The starting design was a 116-residue nanobody, modelled against a largely helical patch of an EthD domain-containing protein from Xylariales fungi.

The target sequence: MAAKNILKVEAFHYKLDSVSDEAFEKYVHQVLTPKWVALVKRHNVLRYTSTITPSTFSKEFGPVLEQTRPGWQMNEAHLTITYYVRNIDEMKAIVADPEYESRGRDTEVGWIDTSKGQVKIGWETTYLEDGKVINTVVDE

The starting nanobody: QLQLVESGGGLVQAGGSLRLSCTASGSVIAMGWFRQGPGKEREFVAYILFEGDYKYYADSVKGRFTISRDNAKNTLYLQMNSLKSEDTAVYYCAAKESWSNWSAVWGKGTRVTVSS

In silico complex, binder last:
């Protein structure tokens, strides 16, 4: 079977300095996600996830990374929201949704530094899932 | 100051049809229909981008409702067929004017009543 590409959209967000890691995690799960998921669901998004990155991972892995790949950087975003969609128009539809402000931007006030952020978009192919090699072969 | 004017609501028997219209006073990038039934929260009905070919429908209306647009008139339509009593609601038109404006503009709504 030919590799099936899925469009992965990652939005990188930064918490306000005044917000603790613990409070931020609760905000993401209890405030942001319940409001946002209703909007995401109606656009028939294939998968929607949040990755919460506490500020401590740079301490735990940063020295290893510097030694193995000098000059490489840990991404410092505290929250990555990932969407799996079929094409760019599906992502545009989410952004253009009439409830984008009330279910997204309004929930960020007091939590997210809206002056910062990055977006990354690319085609994803899975090669290993649940211990199984797919869409490729093992070079023994 | 984008303005939206809805029309086409009314009283109709179950199984009947109704066509809603919404005209925007200027350019839009997307428009859609939402509805609020008695004692219910506002819910999504259908949505269309004003470029490309993207349309999307709530599961409850798929196959019965058709959304369309006329870009020359900045007008959104909702053809509602096989109407059911649960379709009774105030129907709101909503529009996004631009990518740089996060706020949507909402119409005042048009009432649809489906009698059994």
């Amino acid at each position: 079977m030919a590799a099936k590409n899925i469009l992965k959209v990652e939005a990188f967000h930064y918490k306000l300095d005044s917000v603790s890691d613990e409070a931020f995690e609760k905000y993401v799960h209890q405030v942001l996600t319940p409001k946002w998921v209703a909007l995401v669901k109606r656009h028939n998004v294939l998968r929607y996830t949040s990755t919460i990155t506490p500020s401590t991972f740079s301490k735990e892995f940063g020295p290893v990374l510097e030694q193995t790949r000098p000059g490489w950087q840990m991404n410092e975003a505290h929250l990555t929201i990932t969407y799996y969609v079929r094409n760019i128009d599906e992502m545009k539809a989410i952004v253009a949704d009439p409830e984008y402000e009330s279910r997204g931007r309004d929930t960020e006030v007091g939590w997210i530094d809206t002056s910062k952020g990055q977006v990354k978009i690319g085609w994803e192919t899975t090669y290993l899932e649940d211990g199984k090699v797919i869409n490729t072969v093992v070079d023994e | 100051q984008l303005q939206l004017v809805e029309s086409g609501g009314g009283l109709v028997q179950a199984g009947g049809s109704l066509r809603l219209s919404c005209t925007a006073s200027g350019s839009v990038i997307a428009m859609g229909w939402f509805r609020q039934g008695p004692g219910k929260e506002r819910e999504f009905v259908a949505y269309i981008l004003f470029e490309g070919d993207y349309k999307y429908y709530a599961d409850s209306v798929k196959g019965r409702f058709t959304i369309s647009r006329d870009n020359a008139k900045n007008t959104l339509y909702l053809q509602m067929n096989s109407l059911k009593s649960e379709d009774t609601a105030v129907y709101y038109c909503a529009a996004k004017e631009s990518w740089s404006n996060w706020s949507a503009v909402w119409g005042k709504g048009t009432r649809v009543t489906v009698s059994s």

Every structure and outcome here came from computer prediction, and real binding may differ. Residues are numbered sequentially along each chain, not by an antibody scheme.

The binder's Phe34, Tyr47, Ala94, Ala104 and Trp106 gathered around Pro98, in a target loop. Its Lys96 and Trp99 lay against the preceding target helix, while Trp102 and Ser103 met the following one. To one side, binder Tyr56 rested on target Arg42, His43 and Asn44, and the binder's own Arg42 formed a salt bridge with target Glu99.

The first candidate was Tyr47Ile. The tyrosine had touched target His43, Ala93, Ala96, Asp97 and Pro98, hydrogen bonding to the backbone of both alanines. The variant was predicted to be better able to bind the target, and it became the working design. Isoleucine kept only the His43 contact, so the contacts alone did not explain the gain. Perhaps a smaller side chain let the surrounding surfaces settle together more comfortably.

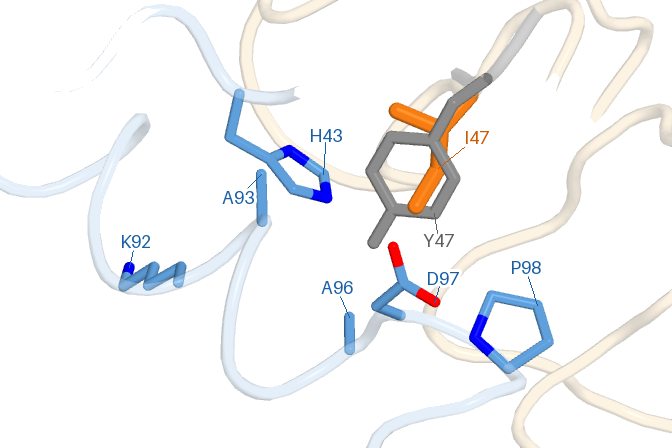
Tyr47Ile, with the old side chain in gray, the new in orange, and target residues including His43, Ala93 and Pro98 in blue. Here and below, any dashes link polar atoms that lie close in one sampled model; the text follows the consensus of the predictions, so the two can differ.

Ala104Leu enlarged a binder side chain that had rested against target Pro98. For this variant, the predicted strength of binding shrank sharply. The nanobody could no longer be placed reliably on the target, which suggested that the space beside the proline accommodated a methyl group but little more.

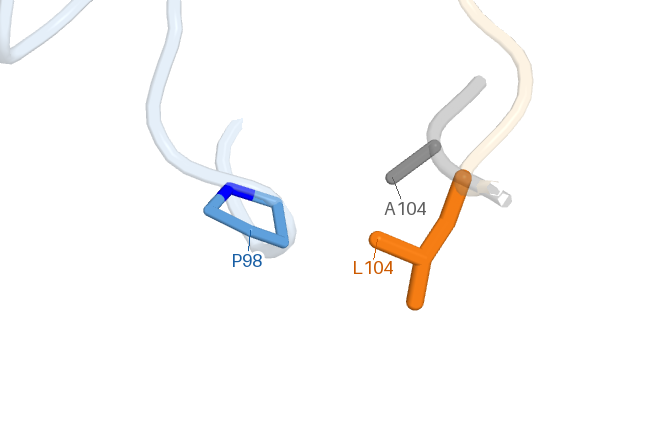
Ala104Leu beside target Pro98.

The next candidate combined Tyr54Trp and Ser103Arg. In the working design, the tyrosine lay on target Asp89, Glu90 and Ala93, and the serine hydrogen bonded to target Glu101. The pair was predicted to leave the nanobody a poorer binder. Tryptophan retained only Asp89, while arginine formed a salt bridge with Glu101. Reduced coverage of the helix may have mattered, though the two effects could not be separated.

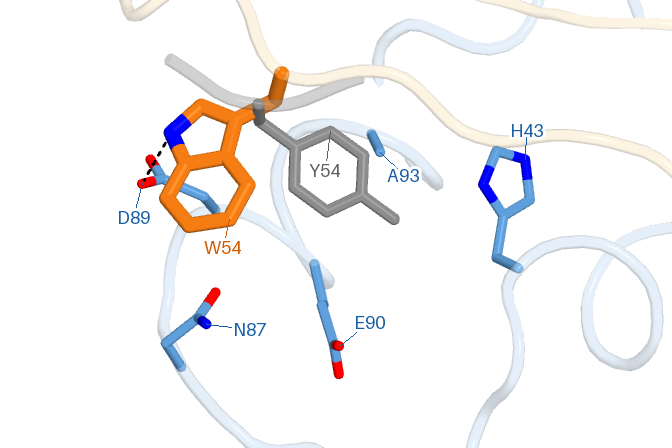
Tyr54Trp near target Asp89, Glu90 and Ala93.

Tyr54Arg and Ala94Lys replaced that same tyrosine and an alanine that touched target Pro98. Applied together, they were expected to be detrimental to binding. Arginine only grazed the target, while lysine hydrogen bonded to the Pro98 backbone. Elsewhere, binder Arg42 lost its salt bridge to target Glu99, so accommodating two long, charged side chains may have shifted the interface.

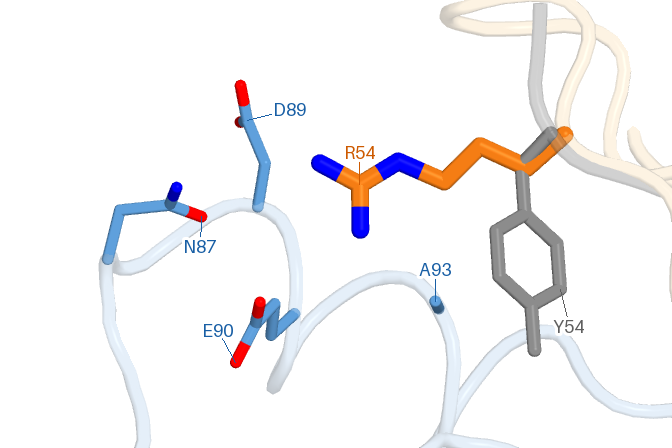
Tyr54Arg near target Asn87, Asp89, Glu90 and Ala93, with the old binder laid onto the new pose.

Ser103His and Ala104Phe put rings at neighboring binder positions that had contacted target Glu101 and Pro98, respectively. The computed verdict on binding was strongly unfavorable, and no dependable arrangement of the complex emerged. Crowding at position 104 would have fitted the earlier leucine result, although the histidine could also have contributed.

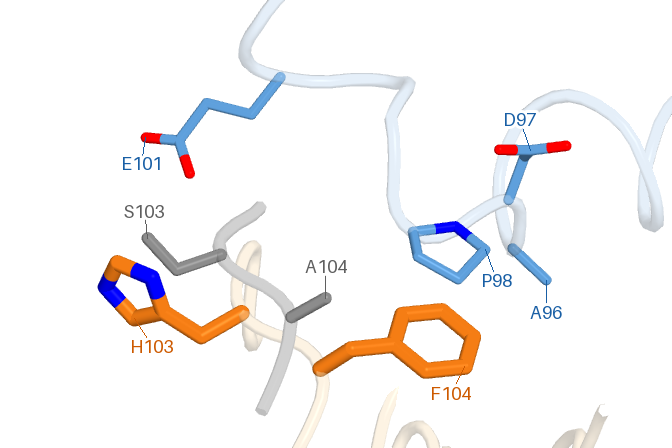
Ser103His and Ala104Phe with target Ala96, Asp97, Pro98 and Glu101.

Ile47Tyr restored the original tyrosine, this time alongside Ser103Arg. The isoleucine had touched target His43, and the serine target Glu101. The bottom line was poorer predicted binding. Tyrosine recovered its broad contacts and backbone hydrogen bonds, and arginine again paired with Glu101. Since isoleucine had already outperformed tyrosine in isolation, the reversal was a plausible cause, despite the richer set of contacts.

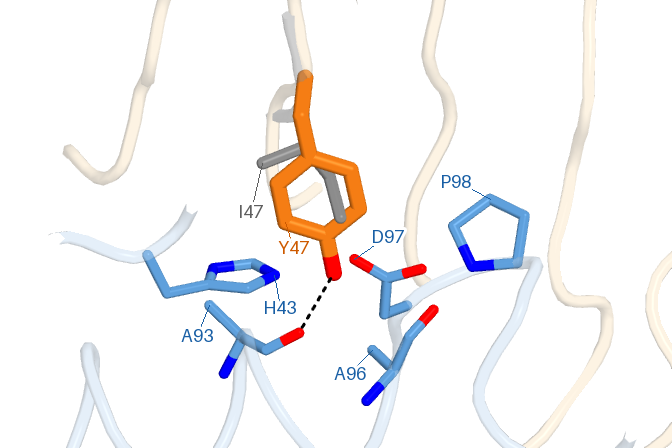
Ile47Tyr among target His43, Ala93, Ala96, Asp97 and Pro98.

Tyr54Arg was then tried alone, removing the ring that covered target Asp89, Glu90 and Ala93. The variant was predicted to be less able to bind. Arginine made a salt bridge with Asp89 but let go of the other two residues. A positive charge can look natural beside acidic residues, but an exposed ion pair competes with water, and this one may not have repaid the cost of restraining a flexible side chain.

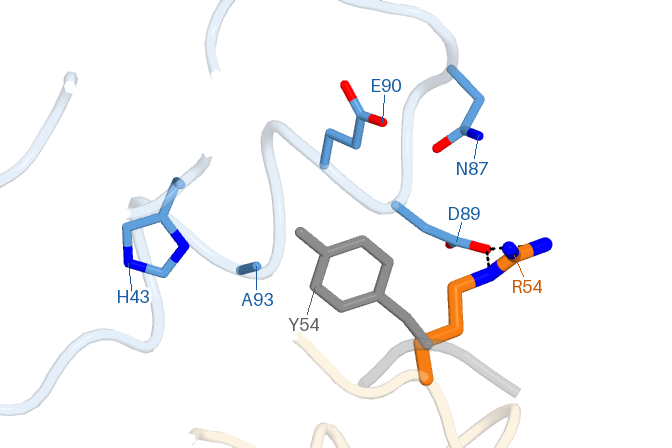
Tyr54Arg beside target Asp89, Glu90 and Ala93.

Ala94Leu placed a branched side chain where the binder's alanine had met target Pro98. Modelled binding strength fell steeply, and the nanobody found no convincing position on the target. Leucine's shape may have fitted poorly beside the proline or within the nanobody itself, but there were no reliable contacts to settle the matter.

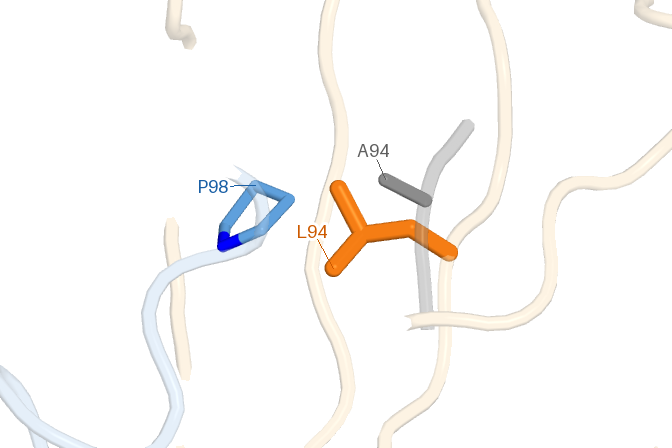
Ala94Leu next to target Pro98.

Tyr54Lys brought a different positive residue to the tyrosine's place over target Asp89, Glu90 and Ala93. Against the working design, it was predicted to make a poorer binder. Like arginine, lysine paired with Asp89 and gave up the other contacts. This strengthened the inference that a long, flexible cation was a poor trade here.

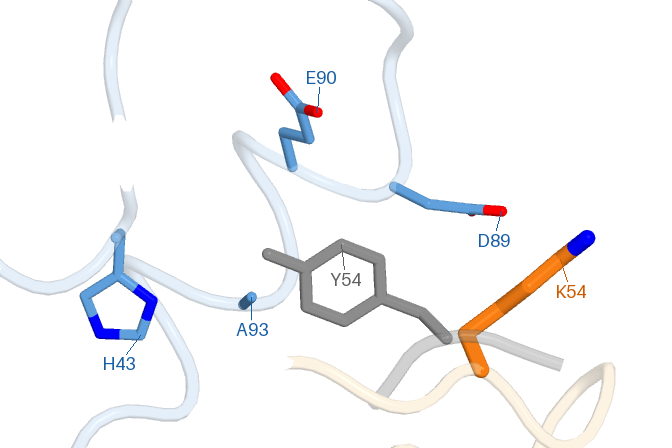
Tyr54Lys with target His43, Asp89, Glu90 and Ala93.

Another candidate joined Tyr54Arg to Ala94Phe, changing the residues that met the target's Asp89 helix and Pro98. The combination was predicted to harm binding. Arginine paired with Asp89, and phenylalanine lay against Pro98. Tyr54Arg had been unfavorable alone, so phenylalanine's share was unclear, but its accommodation suggested that size alone did not explain the leucine result at position 94.

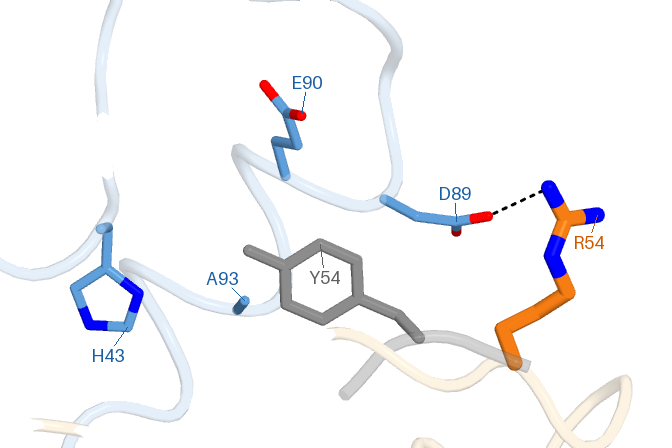
Tyr54Arg with target His43, Asp89, Glu90 and Ala93.

Ser103Lys replaced the binder serine that hydrogen bonded to target Glu101. Its effect on binding was computed, and the call was about neutral, so the working design kept serine. Lysine lay against Glu101 and formed a salt bridge with it. The charge pair was apparently worth about as much as the hydrogen bond it replaced.

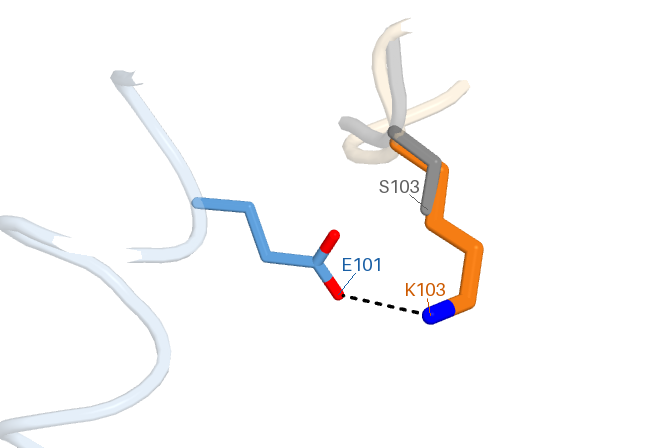
Ser103Lys beside target Glu101.

Ala94Pro and Ala104Arg changed both binder alanines that touched target Pro98. The upshot was much poorer predicted binding. Both new residues still reached Pro98, and arginine hydrogen bonded to the backbone of target Val95 and Asp97. However, binder Ser103 lost its bond to target Glu101, and binder Phe34 and Ile47 also lost contacts. Arginine may have displaced its neighbors, or proline may have strained the binder's backbone.

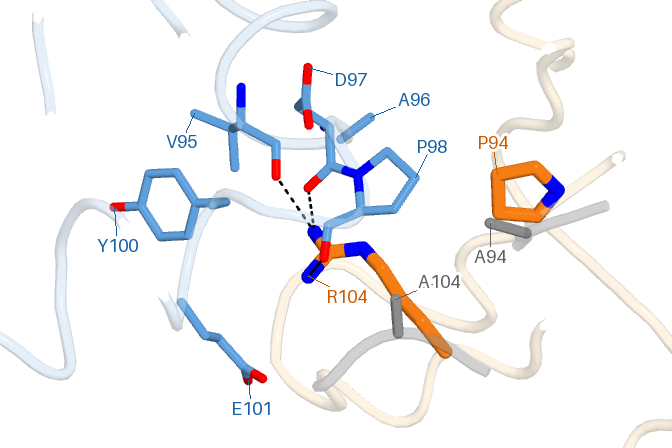
Ala94Pro and Ala104Arg near target Val95, Asp97, Pro98 and Glu101.

Lys96Ala came with Ser103Thr. The lysine had hydrogen bonded to the backbone of target Val95 and touched target Ala96, while the serine had bonded to target Glu101. This variant was expected to be less able to bind. Threonine preserved the Glu101 bond, whereas the new alanine kept the packing but lost the backbone bond. That loss seemed the likelier cause, though neither substitution was tested alone.

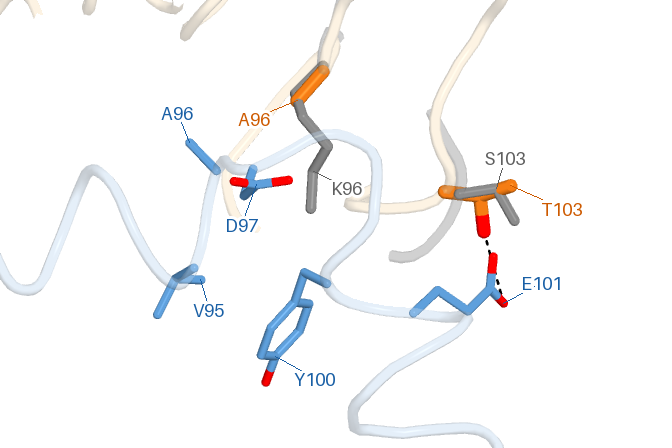
Lys96Ala and Ser103Thr with target Val95, Ala96 and Glu101.

Lys96Tyr and Trp99Gln replaced that same lysine and a tryptophan that lay across target Lys92, Val95 and Ala96. Predicted binding strength dropped greatly, leaving no trustworthy model of the complex. Changing a backbone hydrogen bond donor and a broad nonpolar surface together may have removed too much of the hold on the end of this helix.

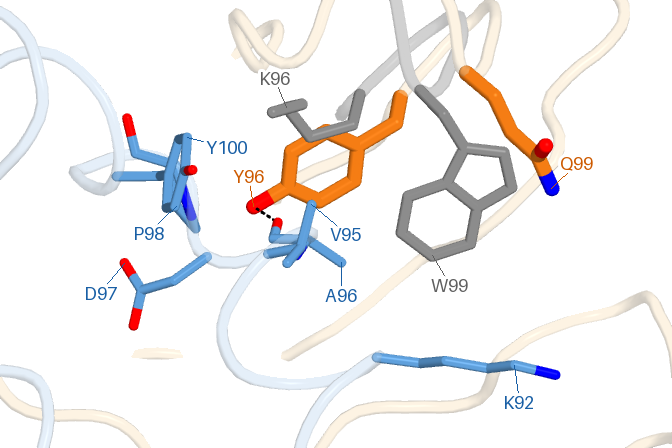
Lys96Tyr and Trp99Gln near target Lys92, Val95 and Ala96.

Tyr54Asn put a short, neutral amide in place of the ring on target Asp89, Glu90 and Ala93. It was predicted to leave the nanobody about as good a binder, and tyrosine stayed. Asparagine merely brushed Asp89, but binder Leu49 and Tyr56 picked up target Ala93, perhaps compensating. The ring thus seemed dispensable, and the trouble with arginine and lysine more likely lay in what they introduced.

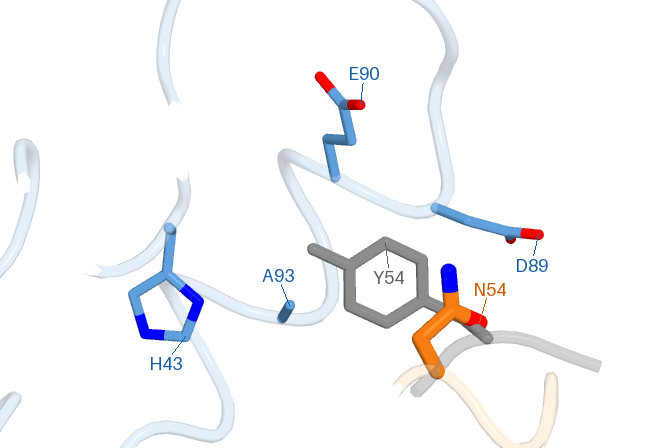
Tyr54Asn with target His43, Asp89, Glu90 and Ala93.

Trp99Ile exchanged the binder's large ring system on target Lys92, Val95 and Ala96 for a compact hydrophobic side chain. The substitution was predicted to be detrimental to binding. Isoleucine made no consistent contact with the target, suggesting that this position needed tryptophan's reach and breadth as well as its nonpolar character.

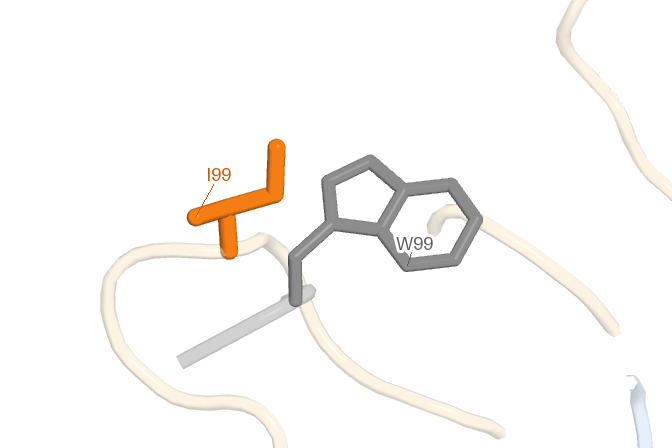
Trp99Ile, with the old binder laid onto the new pose and no target residue near enough to draw.

Ile47Leu and Lys96Arg were both conservative substitutions. The isoleucine had touched target His43, and the lysine target Val95 and Ala96. The computed call on binding was favorable, and both entered the working design. Leucine met target Ala93 and Pro98, while arginine hydrogen bonded to the backbone of target Val95, Ala96 and Asp97, although binder Arg42 lost its salt bridge. Arginine's forked tip can donate to several carbonyls, which probably suited the end of a helix, but leucine may have shared the credit.

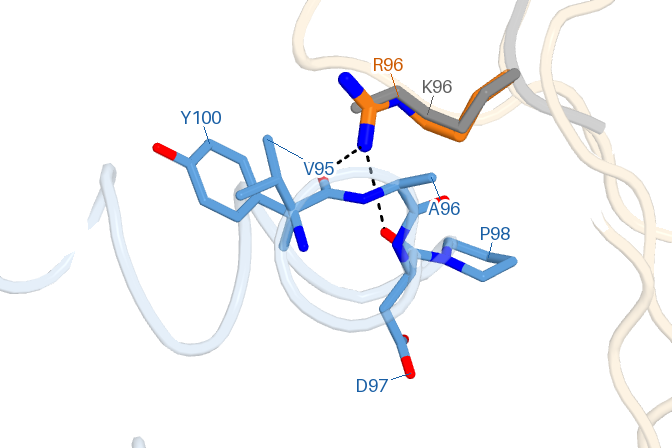
Lys96Arg beside target Val95, Ala96, Asp97 and Pro98.

Leu49Tyr and Trp102Tyr were made on this new working design, where the leucine touched target Lys92 and Ala93, and the tryptophan target Tyr100, Glu101 and Arg105. The bottom line was improved predicted binding, and both were kept. Binder Tyr49 extended its coverage to target Asp89 and Ala96, while Tyr102 retained the tryptophan's partners. Binder Ile29 and Ala30 also closed onto target Ala96. Broader packing along the helix was a plausible explanation, though the pair was never separated.

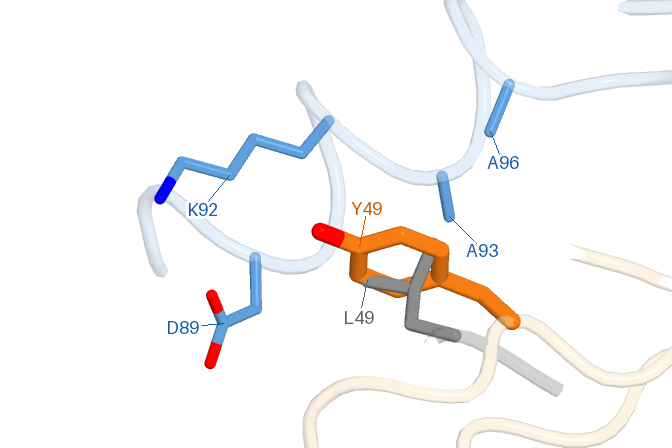
Leu49Tyr against target Asp89, Lys92, Ala93 and Ala96.

That candidate was the best overall, differing from the start by Tyr47Leu, Leu49Tyr, Lys96Arg and Trp102Tyr. It was predicted to bind far better than the starting nanobody, with a confidently modelled interface.

The final sequence: QLQLVESGGGLVQAGGSLRLSCTASGSVIAMGWFRQGPGKEREFVALIYFEGDYKYYADSVKGRFTISRDNAKNTLYLQMNSLKSEDTAVYYCAARESWSNYSAVWGKGTRVTVSS

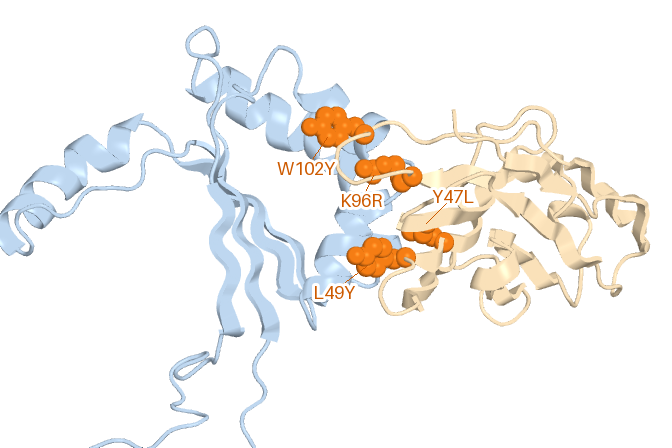
The whole final complex, with the target in pale blue, the binder in pale orange and the side chains that differ from the start as orange spheres.

Taken together, the predictions favored a close fit around target Pro98 and a hold on the helix leading into it. Around the proline, that meant keeping the binder's Phe34, Ala94 and Ala104, with a medium aliphatic side chain at 47. Along the helix, the favored binder carried tyrosine at 49, tryptophan at 99 and a long hydrogen bond donor at 96, where arginine reached the target backbone. Beyond the loop, it had an aromatic ring at 102 and a polar partner for target Glu101 at 103, with serine and lysine doing about equally well. At binder position 54, tyrosine or asparagine served.

The predictions argued against bulk at binder position 104, replacing the alanine at 94, shortening the side chains at 96 or 99, and putting long positive residues at 54. New salt bridges to target Asp89 or Glu101 never came with an improvement, and extra hydrogen bonds were no guarantee either. They appeared to help only when the surrounding fit was preserved.